# Fitting a nanobody to a stress-response A/B barrel protein

The nanobody covers a surface where a helical stretch lies beside a beta strand, presenting charged side chains, nonpolar patches and exposed backbone. This surface belongs to the target, a stress-response A/B barrel domain-containing protein. All structures and binding outcomes here are computed predictions, with no experimental measurement behind them.

Target sequence: MIEHNVFWQFRHDASQETIRSVAKALLDMGTHIPSIKRARWYDNLSREQRDKGFHHMIALWFEDRSALEAYLAHPHHQSVSGDILLPALAQGVESLLVFDRQAEDGTDGR

Starting nanobody: EVQLLESGGGEVQPGGSLRLSCAASGFTFSDSAMSWYRQAPGKQREWVSTITPNGTTKYAESVKGRFTISRDNAKNTLYLQMSSLRAEDTAVYYCATVGGTEFTIDVDFIKYWGQGTLVTVKP

This is the structural model for those sequences.
Amino acid sequence: MIEHNVFWQFRHDASQETIRSVAKALLDMGTHIPSIKRARWYDNLSREQRDKGFHHMIALWFEDRSALEAYLAHPHHQSVSGDILLPALAQGVESLLVFDRQAEDGTDGR
Amino acid sequence: EVQLLESGGGEVQPGGSLRLSCAASGFTFSDSAMSWYRQAPGKQREWVSTITPNGTTKYAESVKGRFTISRDNAKNTLYLQMSSLRAEDTAVYYCATVGGTEFTIDVDFIKYWGQGTLVTVKP
């Protein structure tokens, strides 16, 4: 199983309402994109002053690389990314950090 | 503290209808995806339907067009309207959630389960 982790820097003027709306739109993708097994939103709890503006992330779980690639190419993902996510980010795609890892079991992050 | 209590199960003839309810407490219902699962005798628990906080719905192929999932966020209640019931729909039906800002249809990731309500479709 592959865990696709995306960390982002929202615009400085993004409201909490906007950020929550983006989170719900991203989680909603699971109803439209069959390859998504699980999606979970996380807030950065670090107090070390080293978050580099990355206050939020989403984790998405896929069965394999092929499932992840189907997600990335899916028209609904591209629409949500272009119409909802990217406009809320500080510097568009430059405000994304992607970290893909091999997931060991379905209880990770509990 | 999280509690899910299903009701509305019972016996029904083929082609009949039932409406299941799930009363929820101990988490922010309006922010959580809510699901129905079912377990037939001798089978593994299987996903039936999910509704997101935004109200978008998804259904297993075996129930699509016959079952309707809905929610009332003011009452913290999840519903499943079942129509055109068949013998293969006989199962214990479970209300389920992860209780947070998360989506899944995979049974292995579900955190909280109700006690279940039995639906029996008689021949």

Numbering is sequential along each chain and follows no antibody scheme. Each trial edits the reference, meaning the best design so far, and is compared with it. The edits fall in the binder's recognition loops, CDR1, CDR2 and CDR3.

## 1. What does F109P do in CDR3?

Prediction: F109P underperforms badly in silico. Binder Phe109 rests against target Arg38 and Gly106, whereas the variant cannot be placed reliably. Proline may restrict the loop's backbone unfavorably.

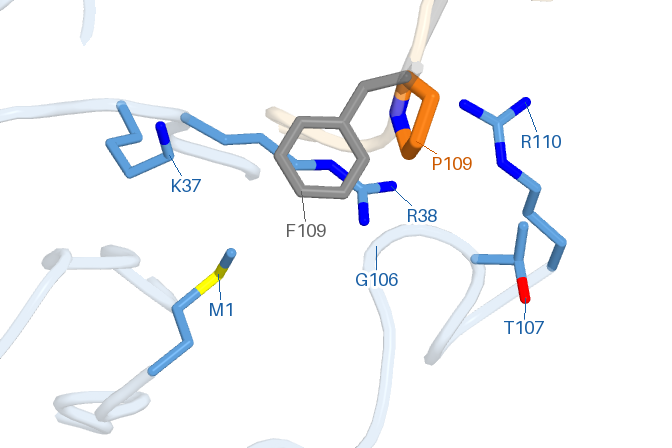
F109P overlaid on the earlier pose, with the old side chain gray, the new one orange and target residues, including Arg38 and Gly106, blue. Dashes in these pictures mark polar contacts in a single prediction; the discussion ignores those that don't recur across predictions.

## 2. How does T52E fare in CDR2?

Prediction: T52E comes out far behind. Binder Thr52 touches and hydrogen-bonds to target Asp28. The variant has no dependable pose, plausibly because glutamate brings a negative charge up to that aspartate.

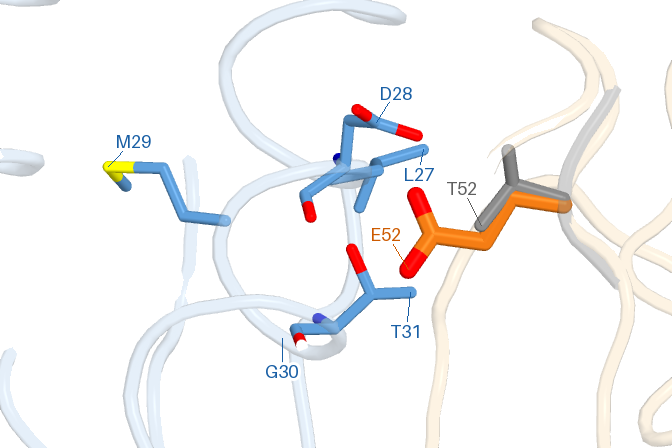
T52E overlaid on the earlier pose near target Asp28 and Thr31.

## 3. What follows from K58F + E102Y?

Prediction: The pair greatly reduces predicted binding, leaving the pose uncertain. Binder Lys58 in CDR2 only grazes target Gly30 and Thr31, but Glu102 in CDR3 forms salt bridges with target Arg38 and Arg40. Losing that charge is a likely cost, though neither edit is isolated.

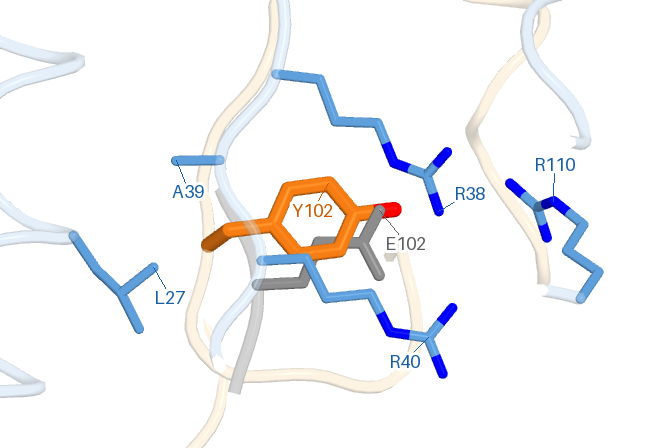
E102Y overlaid on the earlier pose near target Arg38 and Arg40.

## 4. What about K58N + F103L?

Prediction: This pair is far inferior by the score, and no reliable complex emerges. Binder Phe103 lies against target Gly30 and Thr31 and pairs its backbone with target Ala39. Leucine may fill that space poorly, or the loss of binder Lys58 may matter.

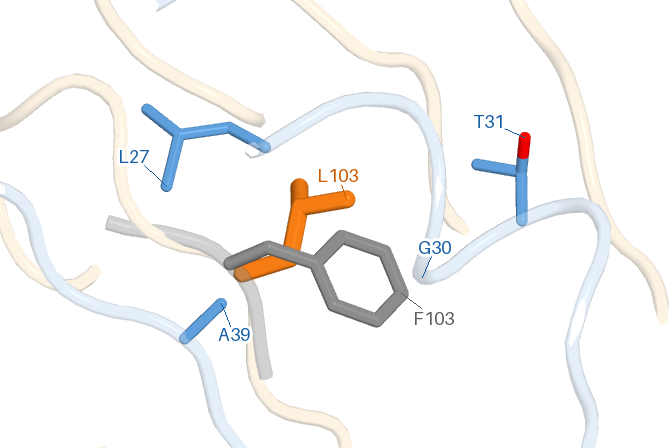
F103L overlaid on the earlier pose near target Gly30, Thr31 and Ala39.

## 5. How does T56S compare in CDR2?

Prediction: T56S outperforms the reference in silico and replaces it. Serine lacks threonine's methyl group but keeps the hydrogen bond to target Asp28 and the contact with target Thr31. Some packing is lost, as is binder Thr104's hydrogen bond to the target Lys37 backbone, so the contacts do not explain the gain.

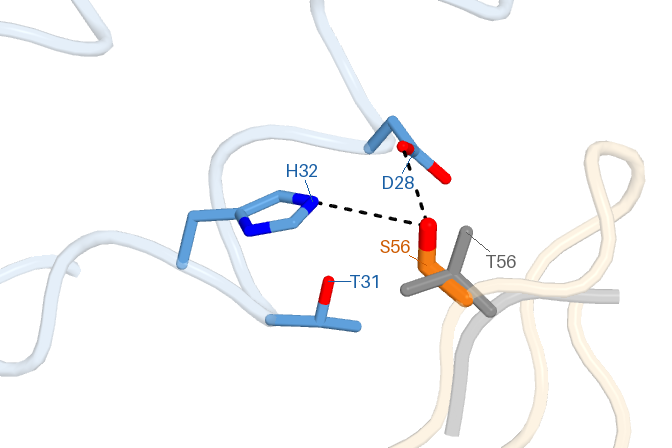
T56S beside target Asp28, Thr31 and His32.

## 6. What happens with K58Q + F109L?

Prediction: The modelled interface deteriorates sharply, with no trustworthy pose. In the reference, binder Lys58 leans on target Thr31, and binder Phe109 on target Arg38. Either replacement could be responsible.

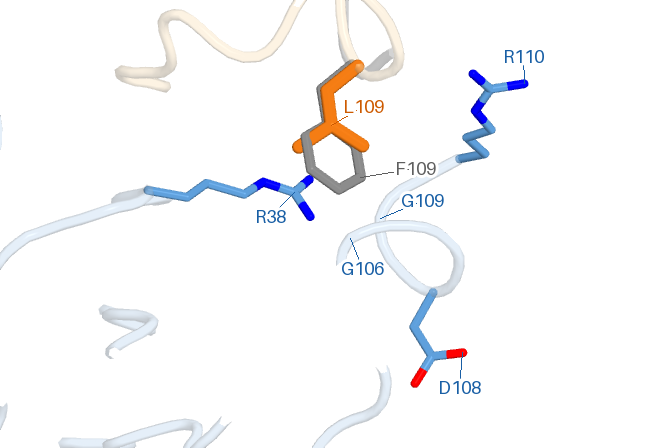
F109L beside target Arg38 and Gly106.

## 7. Where does T101R + F109V land?

Prediction: The pair comes out ahead and is carried forward. In CDR3, Arg101 retains threonine's packing against target Leu27 and Trp41 and its backbone hydrogen bond to Trp41, despite approaching the like-charged target Arg20. Binder Val109 still meets target Arg38, and binder Ser30 gains a hydrogen bond to Arg20. The credit cannot be divided between the edits.

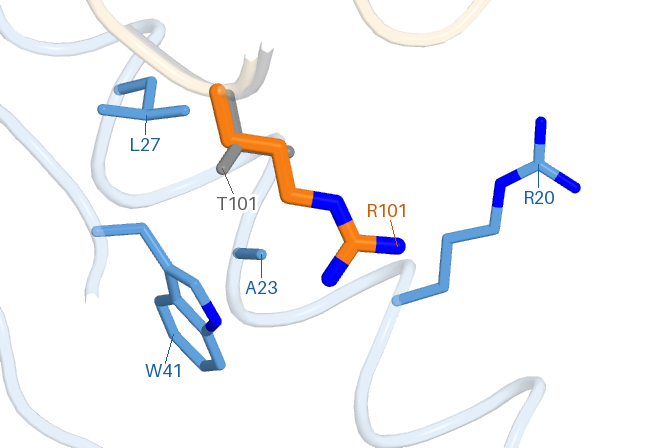
T101R among target Arg20, Leu27 and Trp41.

## 8. What is the effect of T104I in CDR3?

Prediction: T104I strongly reduces predicted binding, and its placement is uncertain. Binder Thr104 only brushes target Lys37 and Arg38, so its contacts do not explain why a larger, nonpolar residue costs so much.

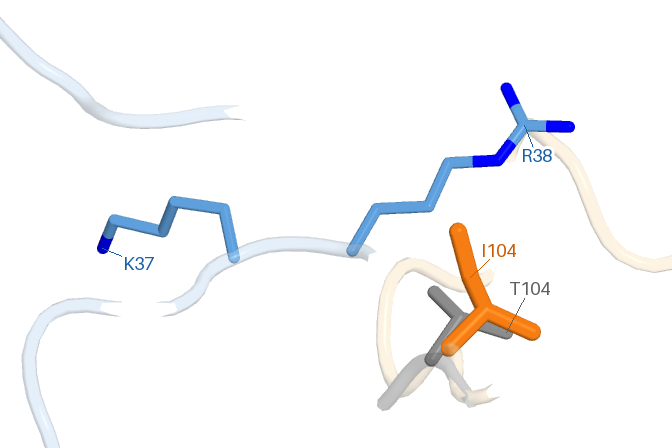
T104I beside target Lys37 and Arg38.

## 9. How does R101S perform?

Prediction: R101S underperforms in silico. Serine keeps the backbone bond to target Trp41 but loses the packing against Leu27 and Trp41, and binder Ser30 lets go of target Arg20. Side-chain reach seems worth more here than relief from charge repulsion.

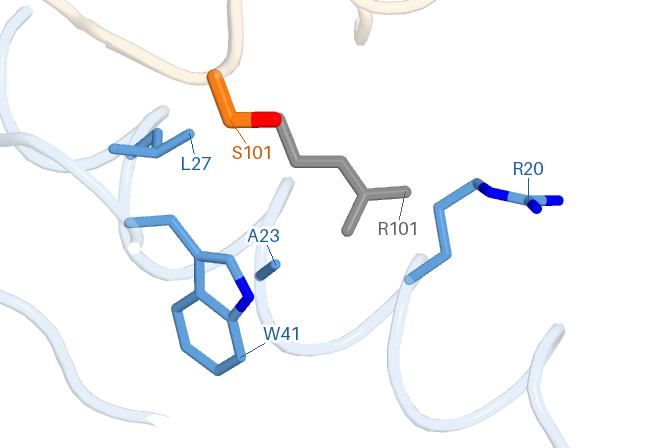
R101S among target Arg20, Leu27 and Trp41.

## 10. What does D31Y + R101G change?

Prediction: The pair falls far behind, without a credible pose. Tyrosine removes the CDR1 charge that bridges binder Asp31 to target Arg20 and Lys24, while glycine leaves no side chain for target Leu27 and Trp41. Both losses may contribute.

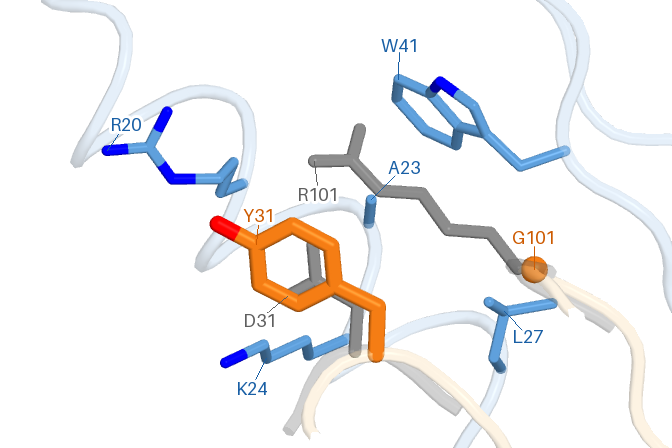
D31Y + R101G near target Arg20, Lys24, Leu27 and Trp41.

## 11. How does T52H + E102I turn out?

Prediction: By the score it is greatly inferior, and its pose is unresolved. Histidine may fit poorly where binder Thr52 meets target Asp28, and isoleucine cannot form salt bridges with target Arg38 and Arg40. The two effects cannot be separated.

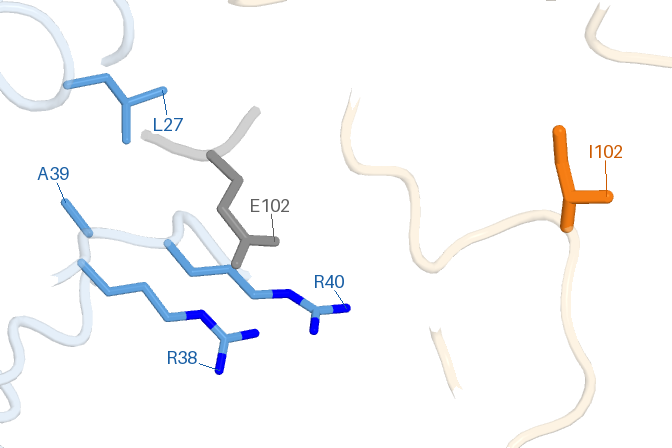
E102I overlaid on the earlier pose near target Arg38 and Arg40.

## 12. What comes of R101F + E102G?

Prediction: The modelled interface deteriorates severely. Binder Phe101 spreads across target Arg20, Ala23, Lys24, Leu27 and Trp41, but binder Gly102 gives up the bridges to target Arg38 and Arg40. Broader packing apparently cannot offset the lost charge or glycine's added flexibility.

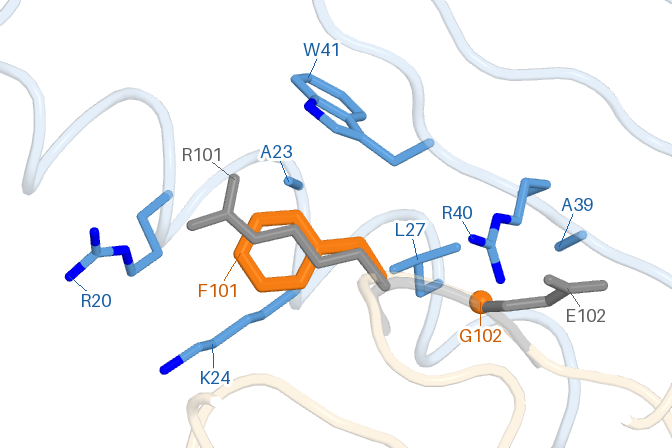
R101F + E102G near target Leu27, Arg40 and Trp41.

## 13. What does P53F do in CDR2?

Prediction: P53F reduces predicted binding. Phenylalanine keeps proline's contact with target Lys24 and adds Leu27. Binder Arg101 leaves Leu27 and bridges to target Asp43, while binder Ser30 loses its bond to target Arg20. Despite other new contacts, the ring may be crowding a useful neighbor.

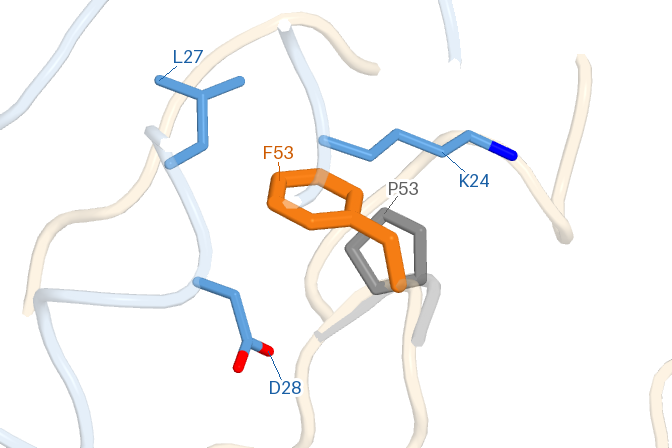
P53F beside target Lys24, Leu27 and Asp28.

## 14. How does R101W + V109E compare?

Prediction: Predicted binding is essentially unchanged, so the reference stays. Binder Trp101 adds packing against target Arg20, Ala23 and Lys24, and binder Glu109 forms a salt bridge with target Arg38. Binder Ser30 loses its hydrogen bond, but the contacts do not clearly explain the tie.

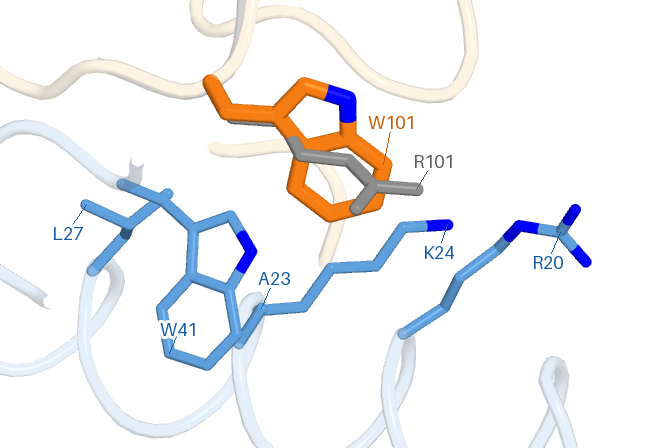
R101W among target Arg20, Ala23, Lys24, Leu27 and Trp41.

## 15. What happens with D31E + R101S?

Prediction: The pair comes out behind. Binder Glu31 keeps aspartate's charge yet loses the bridges to target Arg20 and Lys24, suggesting that length matters. Binder Ser101 merely skims target Leu27. Since R101S also trails alone, the cost of D31E is uncertain.

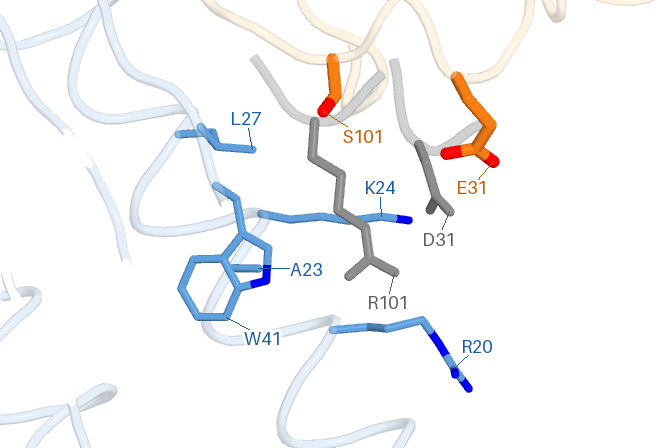
D31E + R101S near target Arg20, Lys24 and Leu27.

## 16. Where does R101D + E102G land?

Prediction: It underperforms by a wide margin in silico and has no settled pose. Shifting the acid one position along CDR3 probably strands it beside nonpolar target Leu27 and Trp41, while depriving target Arg38 and Arg40 of their partner.

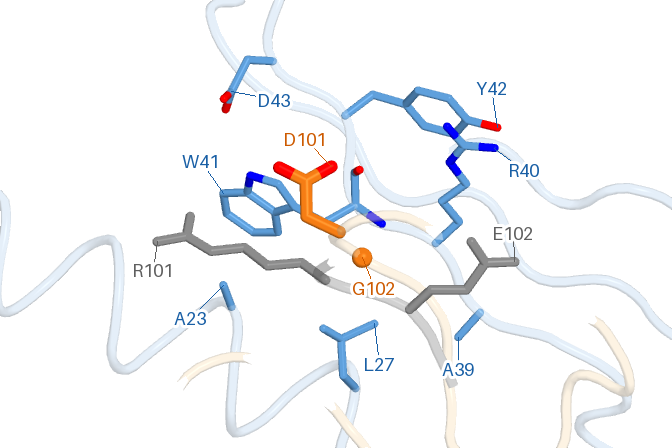
R101D + E102G overlaid on the earlier pose near target Leu27, Arg40 and Trp41.

## 17. What follows from S30I + D108P?

Prediction: Predicted binding drops steeply, and the complex is poorly defined. Isoleucine lacks the hydroxyl of binder Ser30, a CDR1 residue that hydrogen-bonds to target Arg20. Binder Asp108 has no consistent target contact, but proline there might distort CDR3.

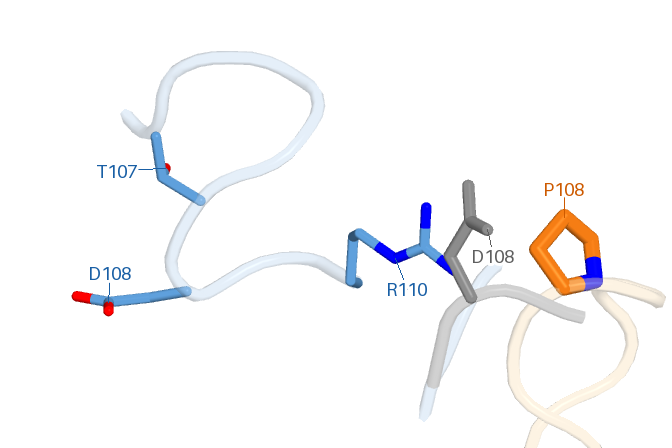
Binder edit D108P near target Thr107, Asp108 and Arg110.

## 18. How does R101L + D106E fare?

Prediction: The modelled interface improves, and both edits are kept. Binder Leu101 preserves the packing against target Leu27 and Trp41 and the backbone bond, without placing a positive charge near target Arg20. In CDR3, Glu106 bridges to target Lys37, whereas the reference's shorter Asp106 has no stable contact. Binder Asp31 gains packing against target Lys24, though binder Ser30 loses its hydrogen bond. Either edit, or both, may supply the benefit.

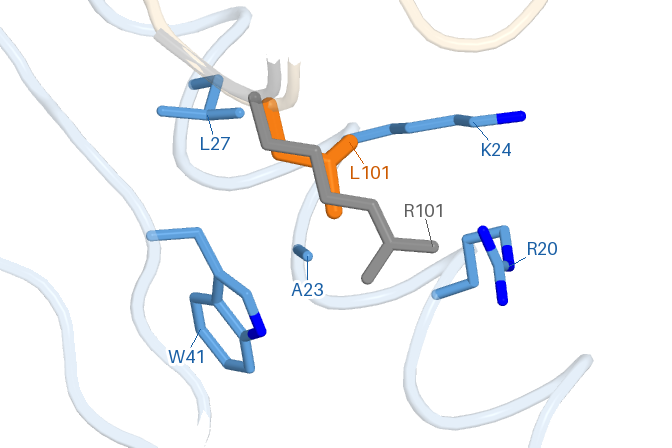
R101L among target Arg20, Leu27 and Trp41.

## Which design is best overall?

The trial 18 design, carrying T56S + T101L + D106E + F109V relative to the start, is best. It comes out far ahead of the starting nanobody in the prediction, with a confidently modelled interface.

Final nanobody: EVQLLESGGGEVQPGGSLRLSCAASGFTFSDSAMSWYRQAPGKQREWVSTITPNGSTKYAESVKGRFTISRDNAKNTLYLQMSSLRAEDTAVYYCATVGGLEFTIEVDVIKYWGQGTLVTVKP

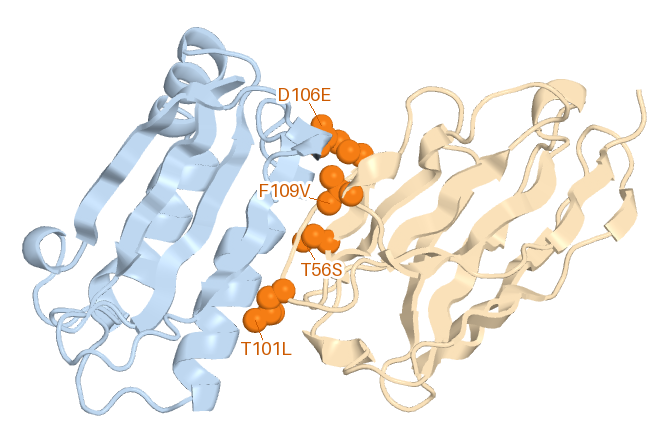
The whole final complex, with the target pale blue, the binder pale orange and side chains that differ from the start as orange spheres.

## What does this target want from a binder?

The predictions favor acids facing the target's basic residues: binder Asp31 at Arg20 and Lys24, binder Glu102 at Arg38 and Arg40, and binder Glu106 at Lys37. Around target Asp28, they favor small hydroxyl-bearing side chains, as in binder Thr52 and Ser56.

In CDR3, positions 101 and 103 pair their backbones with the target strand at Trp41 and Ala39. Position 101 appears to suit a side chain that can cover target Leu27 and Trp41, such as leucine, while binder Phe103 covers target Gly30 and Thr31. Valine suffices at binder position 109.

The predictions disfavor glutamate at binder position 52, phenylalanine at 53, serine at 101, isoleucine at 104 and proline at 109. Every variant replacing binder Asp31, Lys58 or Glu102 also falls behind, although each carries a second edit. Extra contacts alone do not ensure better predicted binding.